The target, an orphan protein from Vibrionales (possibly one domain of it): MNKPLSLLLAASALFSAPLLADTDKQETIKKIQSQVNSWIDIQVAPQSSIIQKMVFDCEFYSATPYIKSPDGSESSSGSYRFYSQKGVLGTVTEPFTTQPLPELTMCLKEDFTLANQDQAQLLFEAIETVYPNHSMFDENFPKEIIKKPNGWHFIDGEIFDDKKGYIIETTPQGKVTKIIRSLNL

The starting design, a 64-residue minibinder: MTPKEKFIEWIESQIKMNAFLAIKTAKRLKNSSDPDDREKFKKKIKEALEKIDFYMRLMEEVLQ

This is the structural model for those sequences.
Amino acid sequence: MNKPLSLLLAASALFSAPLLADTDKQETIKKIQSQVNSWIDIQVAPQSSIIQKMVFDCEFYSATPYIKSPDGSESSSGSYRFYSQKGVLGTVTEPFTTQPLPELTMCLKEDFTLANQDQAQLLFEAIETVYPNHSMFDENFPKEIIKKPNGWHFIDGEIFDDKKGYIIETTPQGKVTKIIRSLNL
Amino acid sequence: MTPKEKFIEWIESQIKMNAFLAIKTAKRLKNSSDPDDREKFKKKIKEALEKIDFYMRLMEEVLQ
């Protein structure tokens, strides 16, 4: 009796799963946009990183301001970040000074453990996808991962002859307790 | 901190870091005699100054 309706609902379900995921991201983008919309043209996009999804349970978004140049073209230079975690929206601490990055620690999956070099490599790569543009620093610097007694040091460059990167503090069992940006490792 | 204050703080940090980069690179240019290095350093300084100009214009937009 309702075969045409049932087929329509089934077809809608098959095509709706990807569209529903896109709709949730679009709703999050709209929420971010409403917080920034009154200042300037800011374009918001999800970061869409597989590596992030292996490490973090947050979704990260980039907010990129644009300015119209005198010749009518639009330009941008960098972005800042928002996170979304279980419907809670917030800004992400930016890594331009030595300071804790509490949103990265908060966003770590509960079962993520940092016990070996492969897990350290994965975390380092995930952090780098959250903050992909380090245009103020040498982007070709050979990255280093160094085990320390109470955690790890991730070195991603140097500035003023000092190493820079991240300090990762852990428990003895490898649970990450703090992620710190350091401009002087 | 409000979203606007966070945005302004971000702009300020970008200006400060590009200014430091420009100054540090200018010192390296002054002490370099290799023509290829000197050209690279001049380009990095120019790029840092262009970014500072962008962020100053961005600040003007947000403060209007």

The binder laid two helices across a mixed target surface. Helix 1 ran from the target's Trp39 past Pro65, Tyr80 and Phe96 to loops carrying Met136 and Phe160, while helix 2 covered the target's Ile40, Ile67 and a serine-rich strand. All structures were modelled, and every verdict on binding is a prediction from those models rather than a measurement.

## Mutant 1: M17Y and K43R

Against the starting design, M17Y with K43R was predicted to bind far better. In helix 1, Met17 had lain against the target's Phe96 and Met136; Tyr17 kept Phe96 and reached Leu183 instead. The binder's Leu21 and Thr25 also gained the target's Ile159 and Phe160, and its Lys24 formed a salt bridge with Asp162. Position 43 had no steady contact either way, so an aromatic ring beside Phe96 was the likelier cause, though it was not isolated. Both swaps were carried forward.

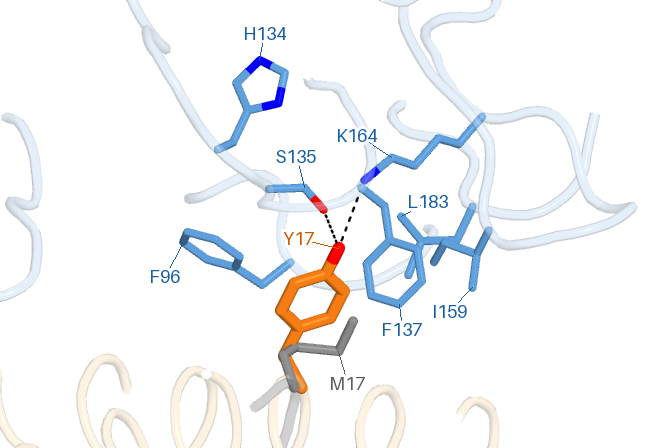
M17Y, with the old side chain in gray, the new in orange and target residues, including Phe96 and Leu183, in blue. Throughout, dashed lines are the polar contacts of just the one model drawn; only those that persist from model to model count as bonds in the text.

## Mutant 2: L21F and K44Y

When L21F and K44Y entered the best design so far, predicted binding declined. Tyr44 in helix 2 preserved the lysine's contacts with the target's Met136 and Phe137. Phe21 left the target's Ile159 for Phe137, and the Lys24 salt bridge disappeared, suggesting that the larger side chain unsettled this end of helix 1. Neither swap was kept.

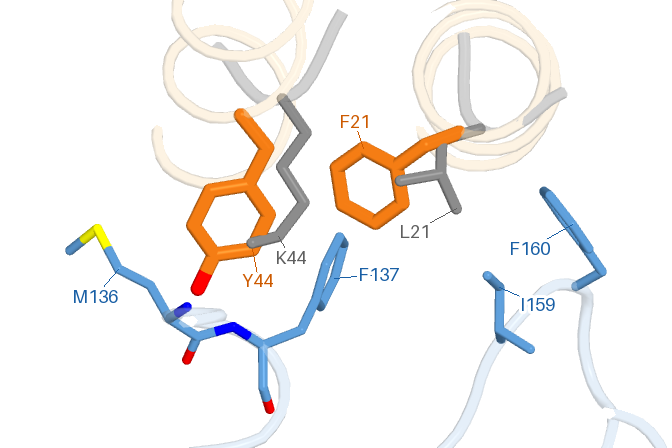
K44Y and L21F beside the target's Met136, Phe137, Ile159 and Phe160.

## Mutant 3: S13F and L21M

Modelled with the target, the S13F and L21M mutant appeared a much weaker binder. Phe13 pressed on the target's Phe96, which serine had only grazed, but Met21 gave up Ile159, and the binder's Tyr17, Lys24 and Thr25 lost contacts. The added ring may have crowded helix 1 out of position. Both swaps were dropped.

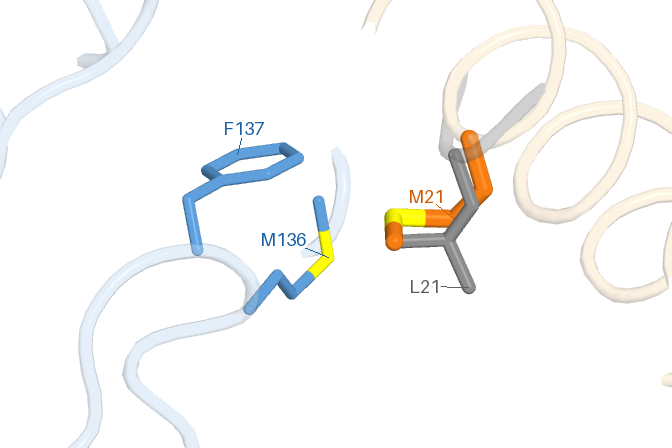
L21M near the target's Met136 and Phe137, with the old binder laid onto the new pose.

## Mutant 4: F54L and E61K

Following F54L and E61K, the target was expected to be bound less well. In helix 2, Phe54 had spanned the target's Ile67 and Ser75 to Ser77; leucine no longer reached Ser75. Position 61 moved from the target's Ile40 to Ile67. A flat ring plausibly covered the strand better, and the pair was set aside.

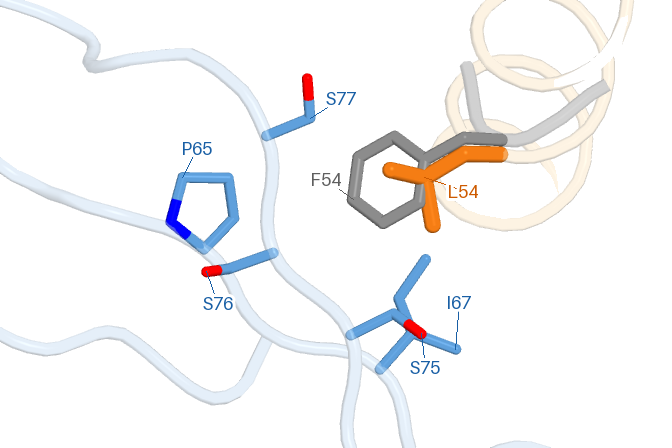
F54L against the target's Pro65, Ile67 and Ser75 to Ser77.

## Mutant 5: K4E and Y17Q

Compared with the best design so far, K4E with Y17Q was judged far worse in the model. Lys4 had rested on the target's Trp39, a ring well suited to a long cationic side chain, and glutamate lost that contact. Gln17 retained the target's Phe96 but offered little nonpolar surface and missed Leu183. Either loss could have mattered; neither swap stayed.

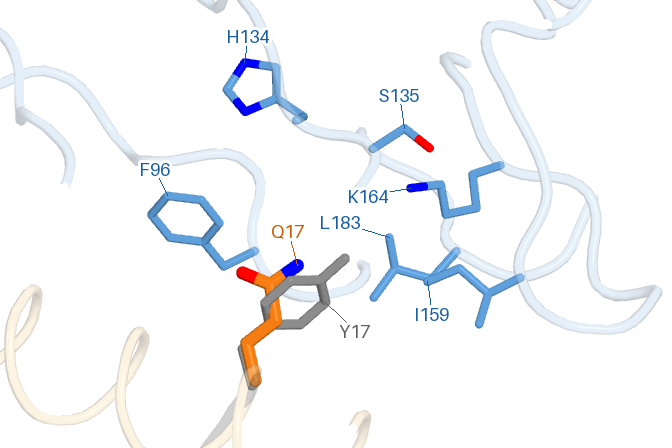
Y17Q among the target's Phe96, Ile159 and Leu183.

## Mutant 6: R57Q and E61S

With R57Q and E61S introduced, computed binding fell. Gln57 still met the target's Ile67, but Ser61 only brushed Ile40, where glutamate had rested. Shorter side chains probably covered these isoleucines less fully. The mutant was discarded.

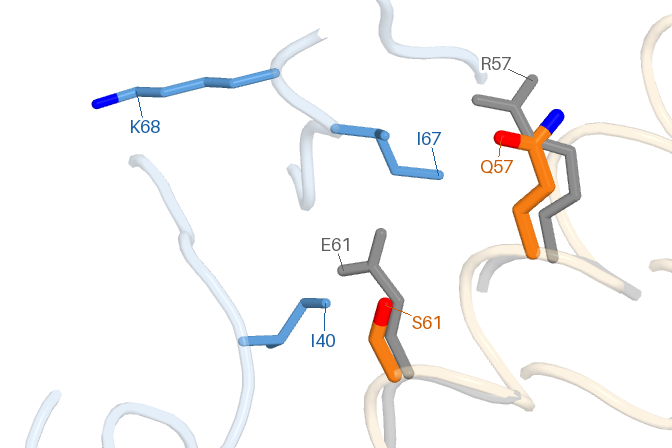
R57Q and E61S beside the target's Ile40, Ile67 and Lys68.

## Mutant 7: Y17M and L21I

The Y17M and L21I mutant looked far weaker in the modelled complex. Restored Met17 returned to the target's Phe96 and Met136, while Ile21 lost Ile159. The contacts that the binder's Lys24 and Thr25 had gained in mutant 1 vanished too. This supported a role for Tyr17, although the branched isoleucine may have shared the cost. Neither swap was retained.

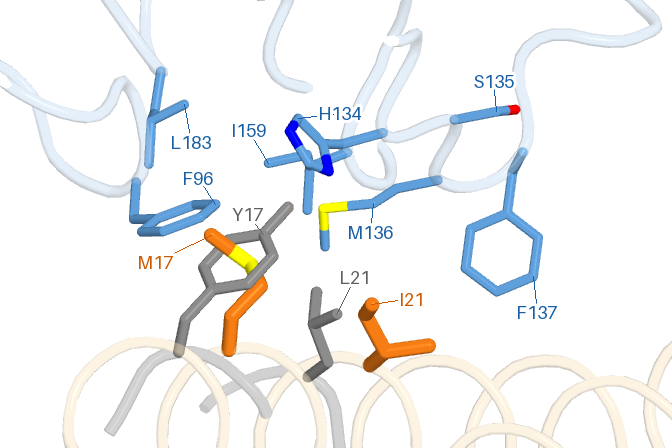
Y17M and L21I near the target's Phe96, Met136, Ile159 and Leu183.

## Mutant 8: Q14R and R28A

After Q14R and R28A, predicted binding was about the same. Arg14 kept glutamine's contact with the target's Phe96 but sat near the like-charged Arg81. Ala28 still touched the target's Phe160 while losing the salt bridge to Asp161. That bridge seemed dispensable, unless the binder's Tyr55 compensated by shifting its hydrogen bonding from the target's Gly78 to Ser77. The best design so far stood.

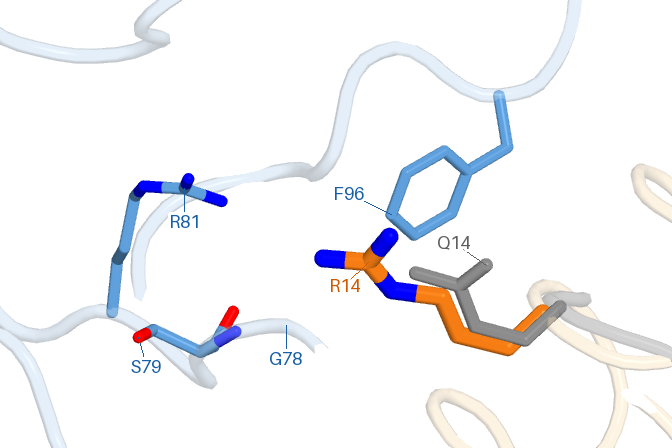
Q14R beside the target's Arg81 and Phe96.

## Mutant 9: K4A and K44R

Set against the best design so far, K4A with K44R had worse predicted binding. Ala4 lost the target's Trp39, as did the binder's Phe7. Arg44 kept the hydrogen bond to the target's Met136 backbone but packed only against Phe137. As in mutant 5, uncovering Trp39 was a plausible cost. Both swaps were left behind.

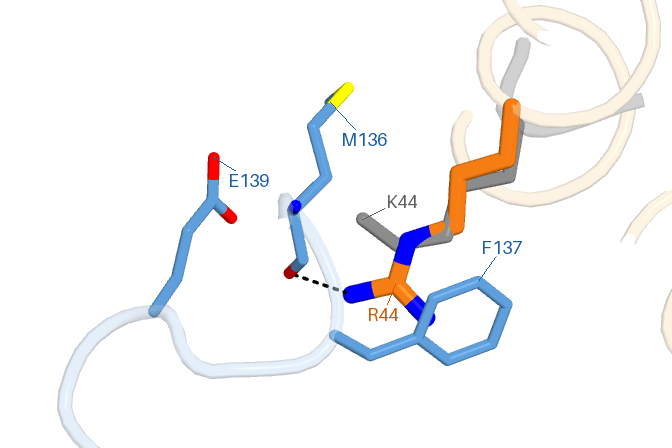
K44R near the target's Met136, Phe137 and Glu139.

## Mutant 10: F20W and L58F

Introducing F20W and L58F lowered predicted binding sharply. Trp20 made fuller contact with the target's Ile159 than phenylalanine had. Leu58 had nestled among the target's Ile40, Pro65 and Ile67, whereas Phe58 left Ile40 and reached Tyr66. The extra bulk may have spoiled a snug fit, and neither swap was adopted.

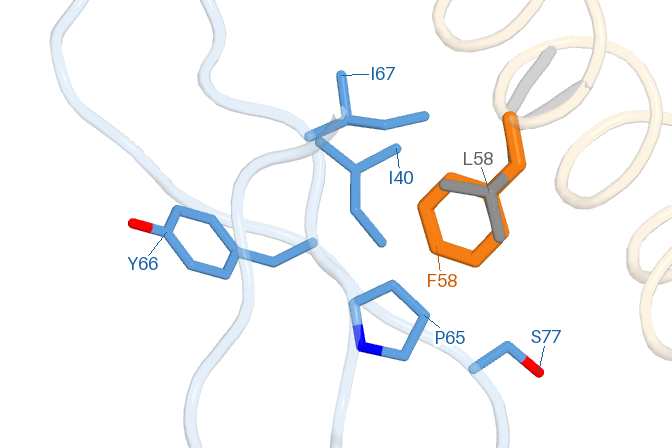
L58F among the target's Ile40, Pro65, Tyr66 and Ile67.

## Mutant 11: R28M and E61A

In the model, the R28M and E61A mutant seemed a weaker binder. Met28 kept the target's Phe160 without the Asp161 salt bridge, and Ala61 scarcely reached Ile40. Since mutant 8 had tolerated losing that bridge, the short side chain at 61 was the stronger suspect, echoing mutant 6. The pair was dropped.

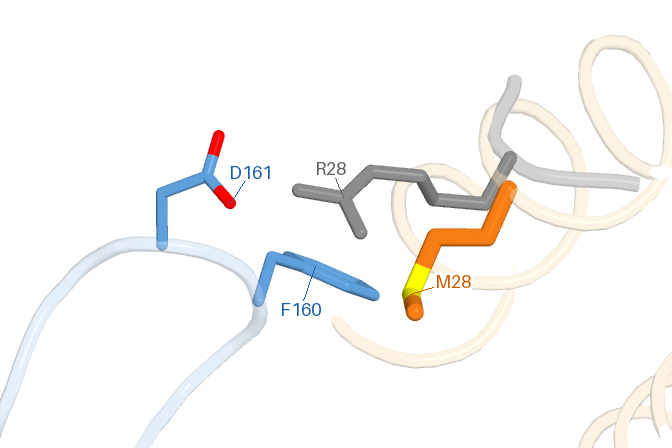
R28M beside the target's Phe160 and Asp161.

## Mutant 12: W10M and R28W

Following W10M and R28W, the target was predicted to be held less tightly. Trp10 had spread over the target's Pro65, Gly78, Ser79, Tyr80 and Glu94; methionine retained only Tyr80. Trp28 lay against the target's Phe160 and Asp161, with no salt bridge. Losing the broad indole at 10 was the likelier cause, and neither swap stayed.

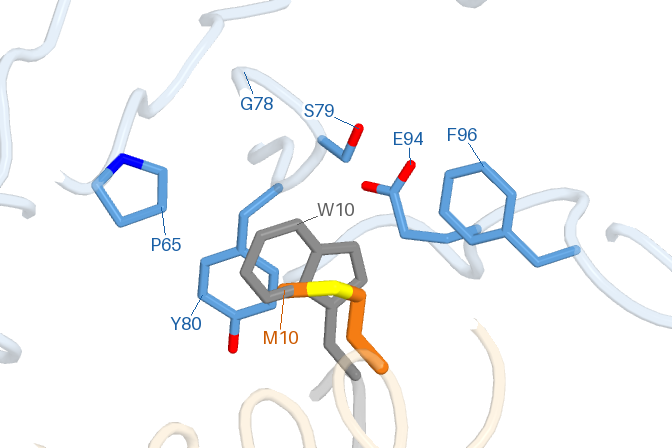
W10M over the target's Pro65, Gly78, Ser79, Tyr80 and Glu94.

## Mutant 13: Y17W and L21F

Y17W with L21F was predicted to be worse than the best design so far. Trp17 kept the target's Phe96 and traded Leu183 for Ile159. Phe21 moved to the target's Met136 and Phe137, and the Lys24 salt bridge broke again. Because L21F also featured in mutant 2, the decline could not be pinned on tryptophan. Both were discarded.

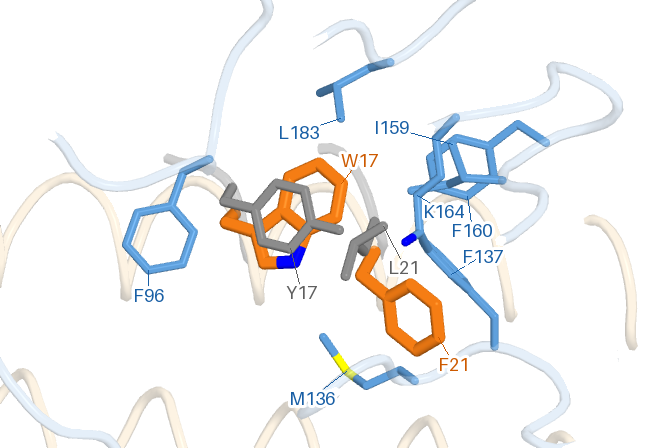
Y17W and L21F near the target's Phe96, Met136, Phe137 and Ile159.

## Mutant 14: Y17L and Y55R

When Y17L and Y55R were introduced, computed binding dropped steeply. Leu17 touched only the target's Phe96, and the binder's Leu21 and Lys24 lost Ile159 and Asp162 respectively. Arg55 hydrogen-bonded to the target's Ser77 in place of the Gly78 backbone. Every mutant that gave up the ring at 17 had fallen far, suggesting that nonpolar character alone was insufficient. Neither swap was kept.

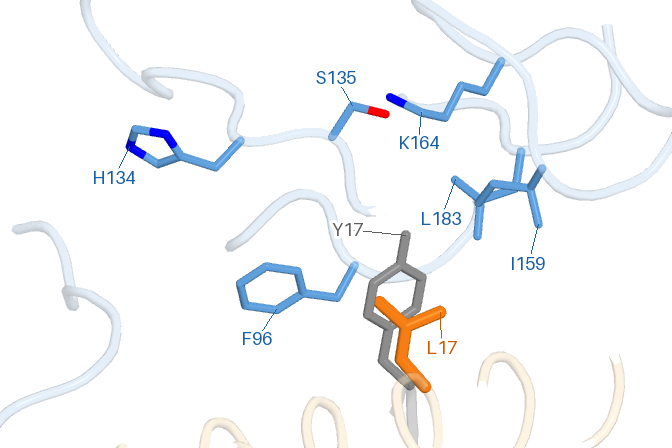
Y17L among the target's Phe96, Ile159 and Leu183.

## Mutant 15: E47V and E61K

The modelled E47V and E61K mutant appeared a stronger binder. In helix 2, Val47 gave up glutamate's contact with the target's Met136, and position 61 again moved from Ile40 to Ile67. The binder's Thr25 gained the target's Phe137, Phe54 gained Pro65 and Tyr55 bonded to the Ser77 backbone, although Tyr17 lost Leu183. Removing the acidic side chains may have let the helices settle differently, but the contacts did not single out a cause. Both swaps were carried forward, and the shared E61K made F54L look more responsible for mutant 4.

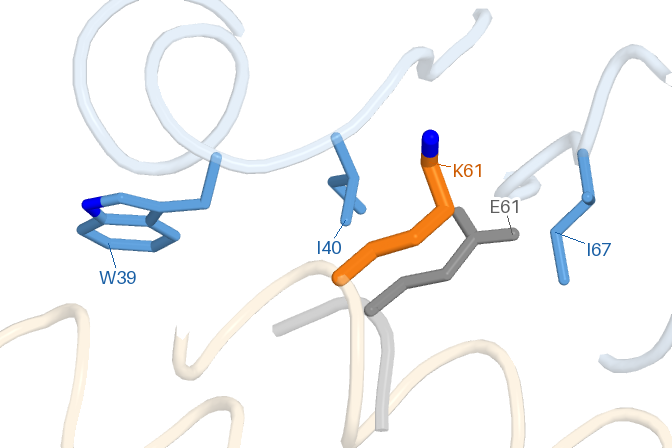
E61K beside the target's Trp39, Ile40 and Ile67.

## Mutant 16: F7Y and K61R

After F7Y and K61R, binding was expected to be far weaker than for the new best design so far. Phe7 had sat among the target's Trp39, Ile40, Pro65 and Tyr80; tyrosine lost Pro65. Arg61 kept the target's Ile67, so a hydroxyl in a largely nonpolar pocket was the more plausible problem. Both swaps were rejected.

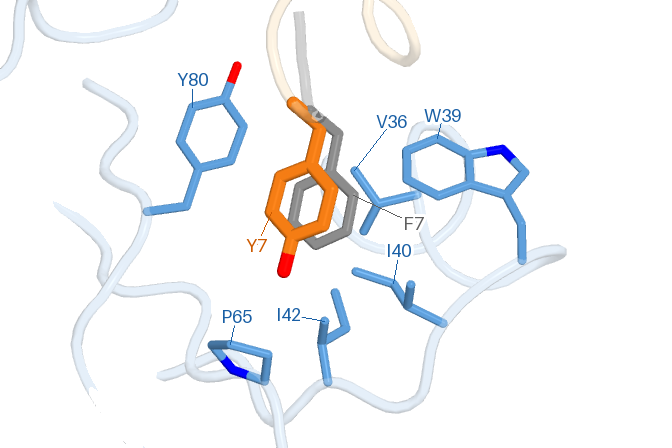
F7Y among the target's Trp39, Ile40, Pro65 and Tyr80.

## Mutant 17: F7H and L21F

Compared with the best design so far, F7H with L21F was judged far worse in the model. His7 hydrogen-bonded to the target's Tyr80 but lost Trp39. Phe21 reached the target's Met136, Phe137 and Phe160, where leucine now had no steady contact, yet the binder's Lys24 and Thr25 lost Ile159 and Phe137. Polarity at 7 again seemed costly, though L21F may have contributed. Neither swap stayed.

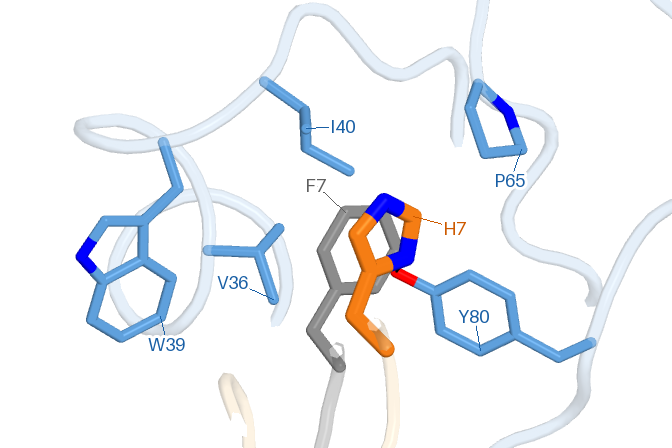
F7H among the target's Trp39, Ile40, Pro65 and Tyr80.

## Mutant 18: L21M and K51R

With L21M and K51R introduced, predicted binding declined. Met21 gained the target's Phe137, while Arg51, like lysine, only skimmed the surface. The binder's Tyr55 lost its bond to the target's Ser77 backbone and Val62 lost Trp39, but other contacts formed, leaving no clear explanation. The pair was not kept.

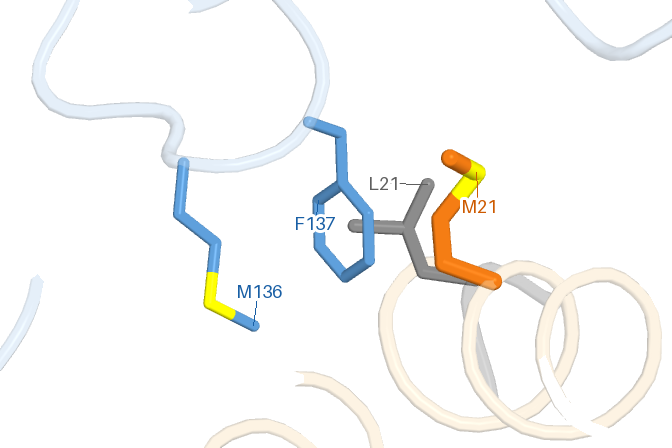
L21M beside the target's Met136 and Phe137.

## What the target wanted

The best design overall was mutant 15, carrying M17Y, K43R, E47V and E61K, with a confidently modelled interface and far better predicted binding than the start: MTPKEKFIEWIESQIKYNAFLAIKTAKRLKNSSDPDDREKFKRKIKVALEKIDFYMRLMEKVLQ

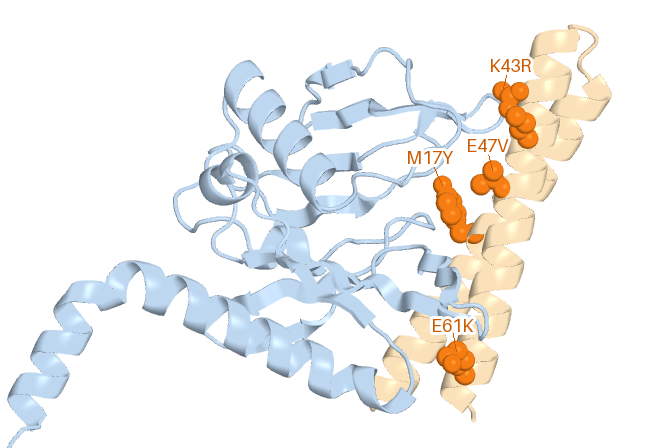
The whole final complex, with the target in pale blue, the binder in pale orange and side chains that differ from the start as orange spheres.

Because swaps came in pairs, preferences at single positions remained inferences. On helix 1, the predictions favored lysine at 4 against the target's Trp39, a nonpolar phenylalanine at 7 between Trp39 and Tyr80, a broad tryptophan at 10 over Gly78 to Tyr80, and tyrosine at 17 beside Phe96. On helix 2, they favored phenylalanine at 54 across the target's Ile67 and serine strand, tyrosine at 55 bonding to Ser77 and Gly78, and leucine at 58 among Ile40, Pro65 and Ile67. Lysine at 61 did best, alongside valine at 47.

The predictions disfavored polar rings at 7, non-aromatic side chains at 17, short ones at 4 or 61, and mutants with added bulk at 13, 20 or 58. Every mutant that replaced the binder's Leu21 fared worse, even when it gained contacts, whereas the salt bridge to the target's Asp161 appeared expendable.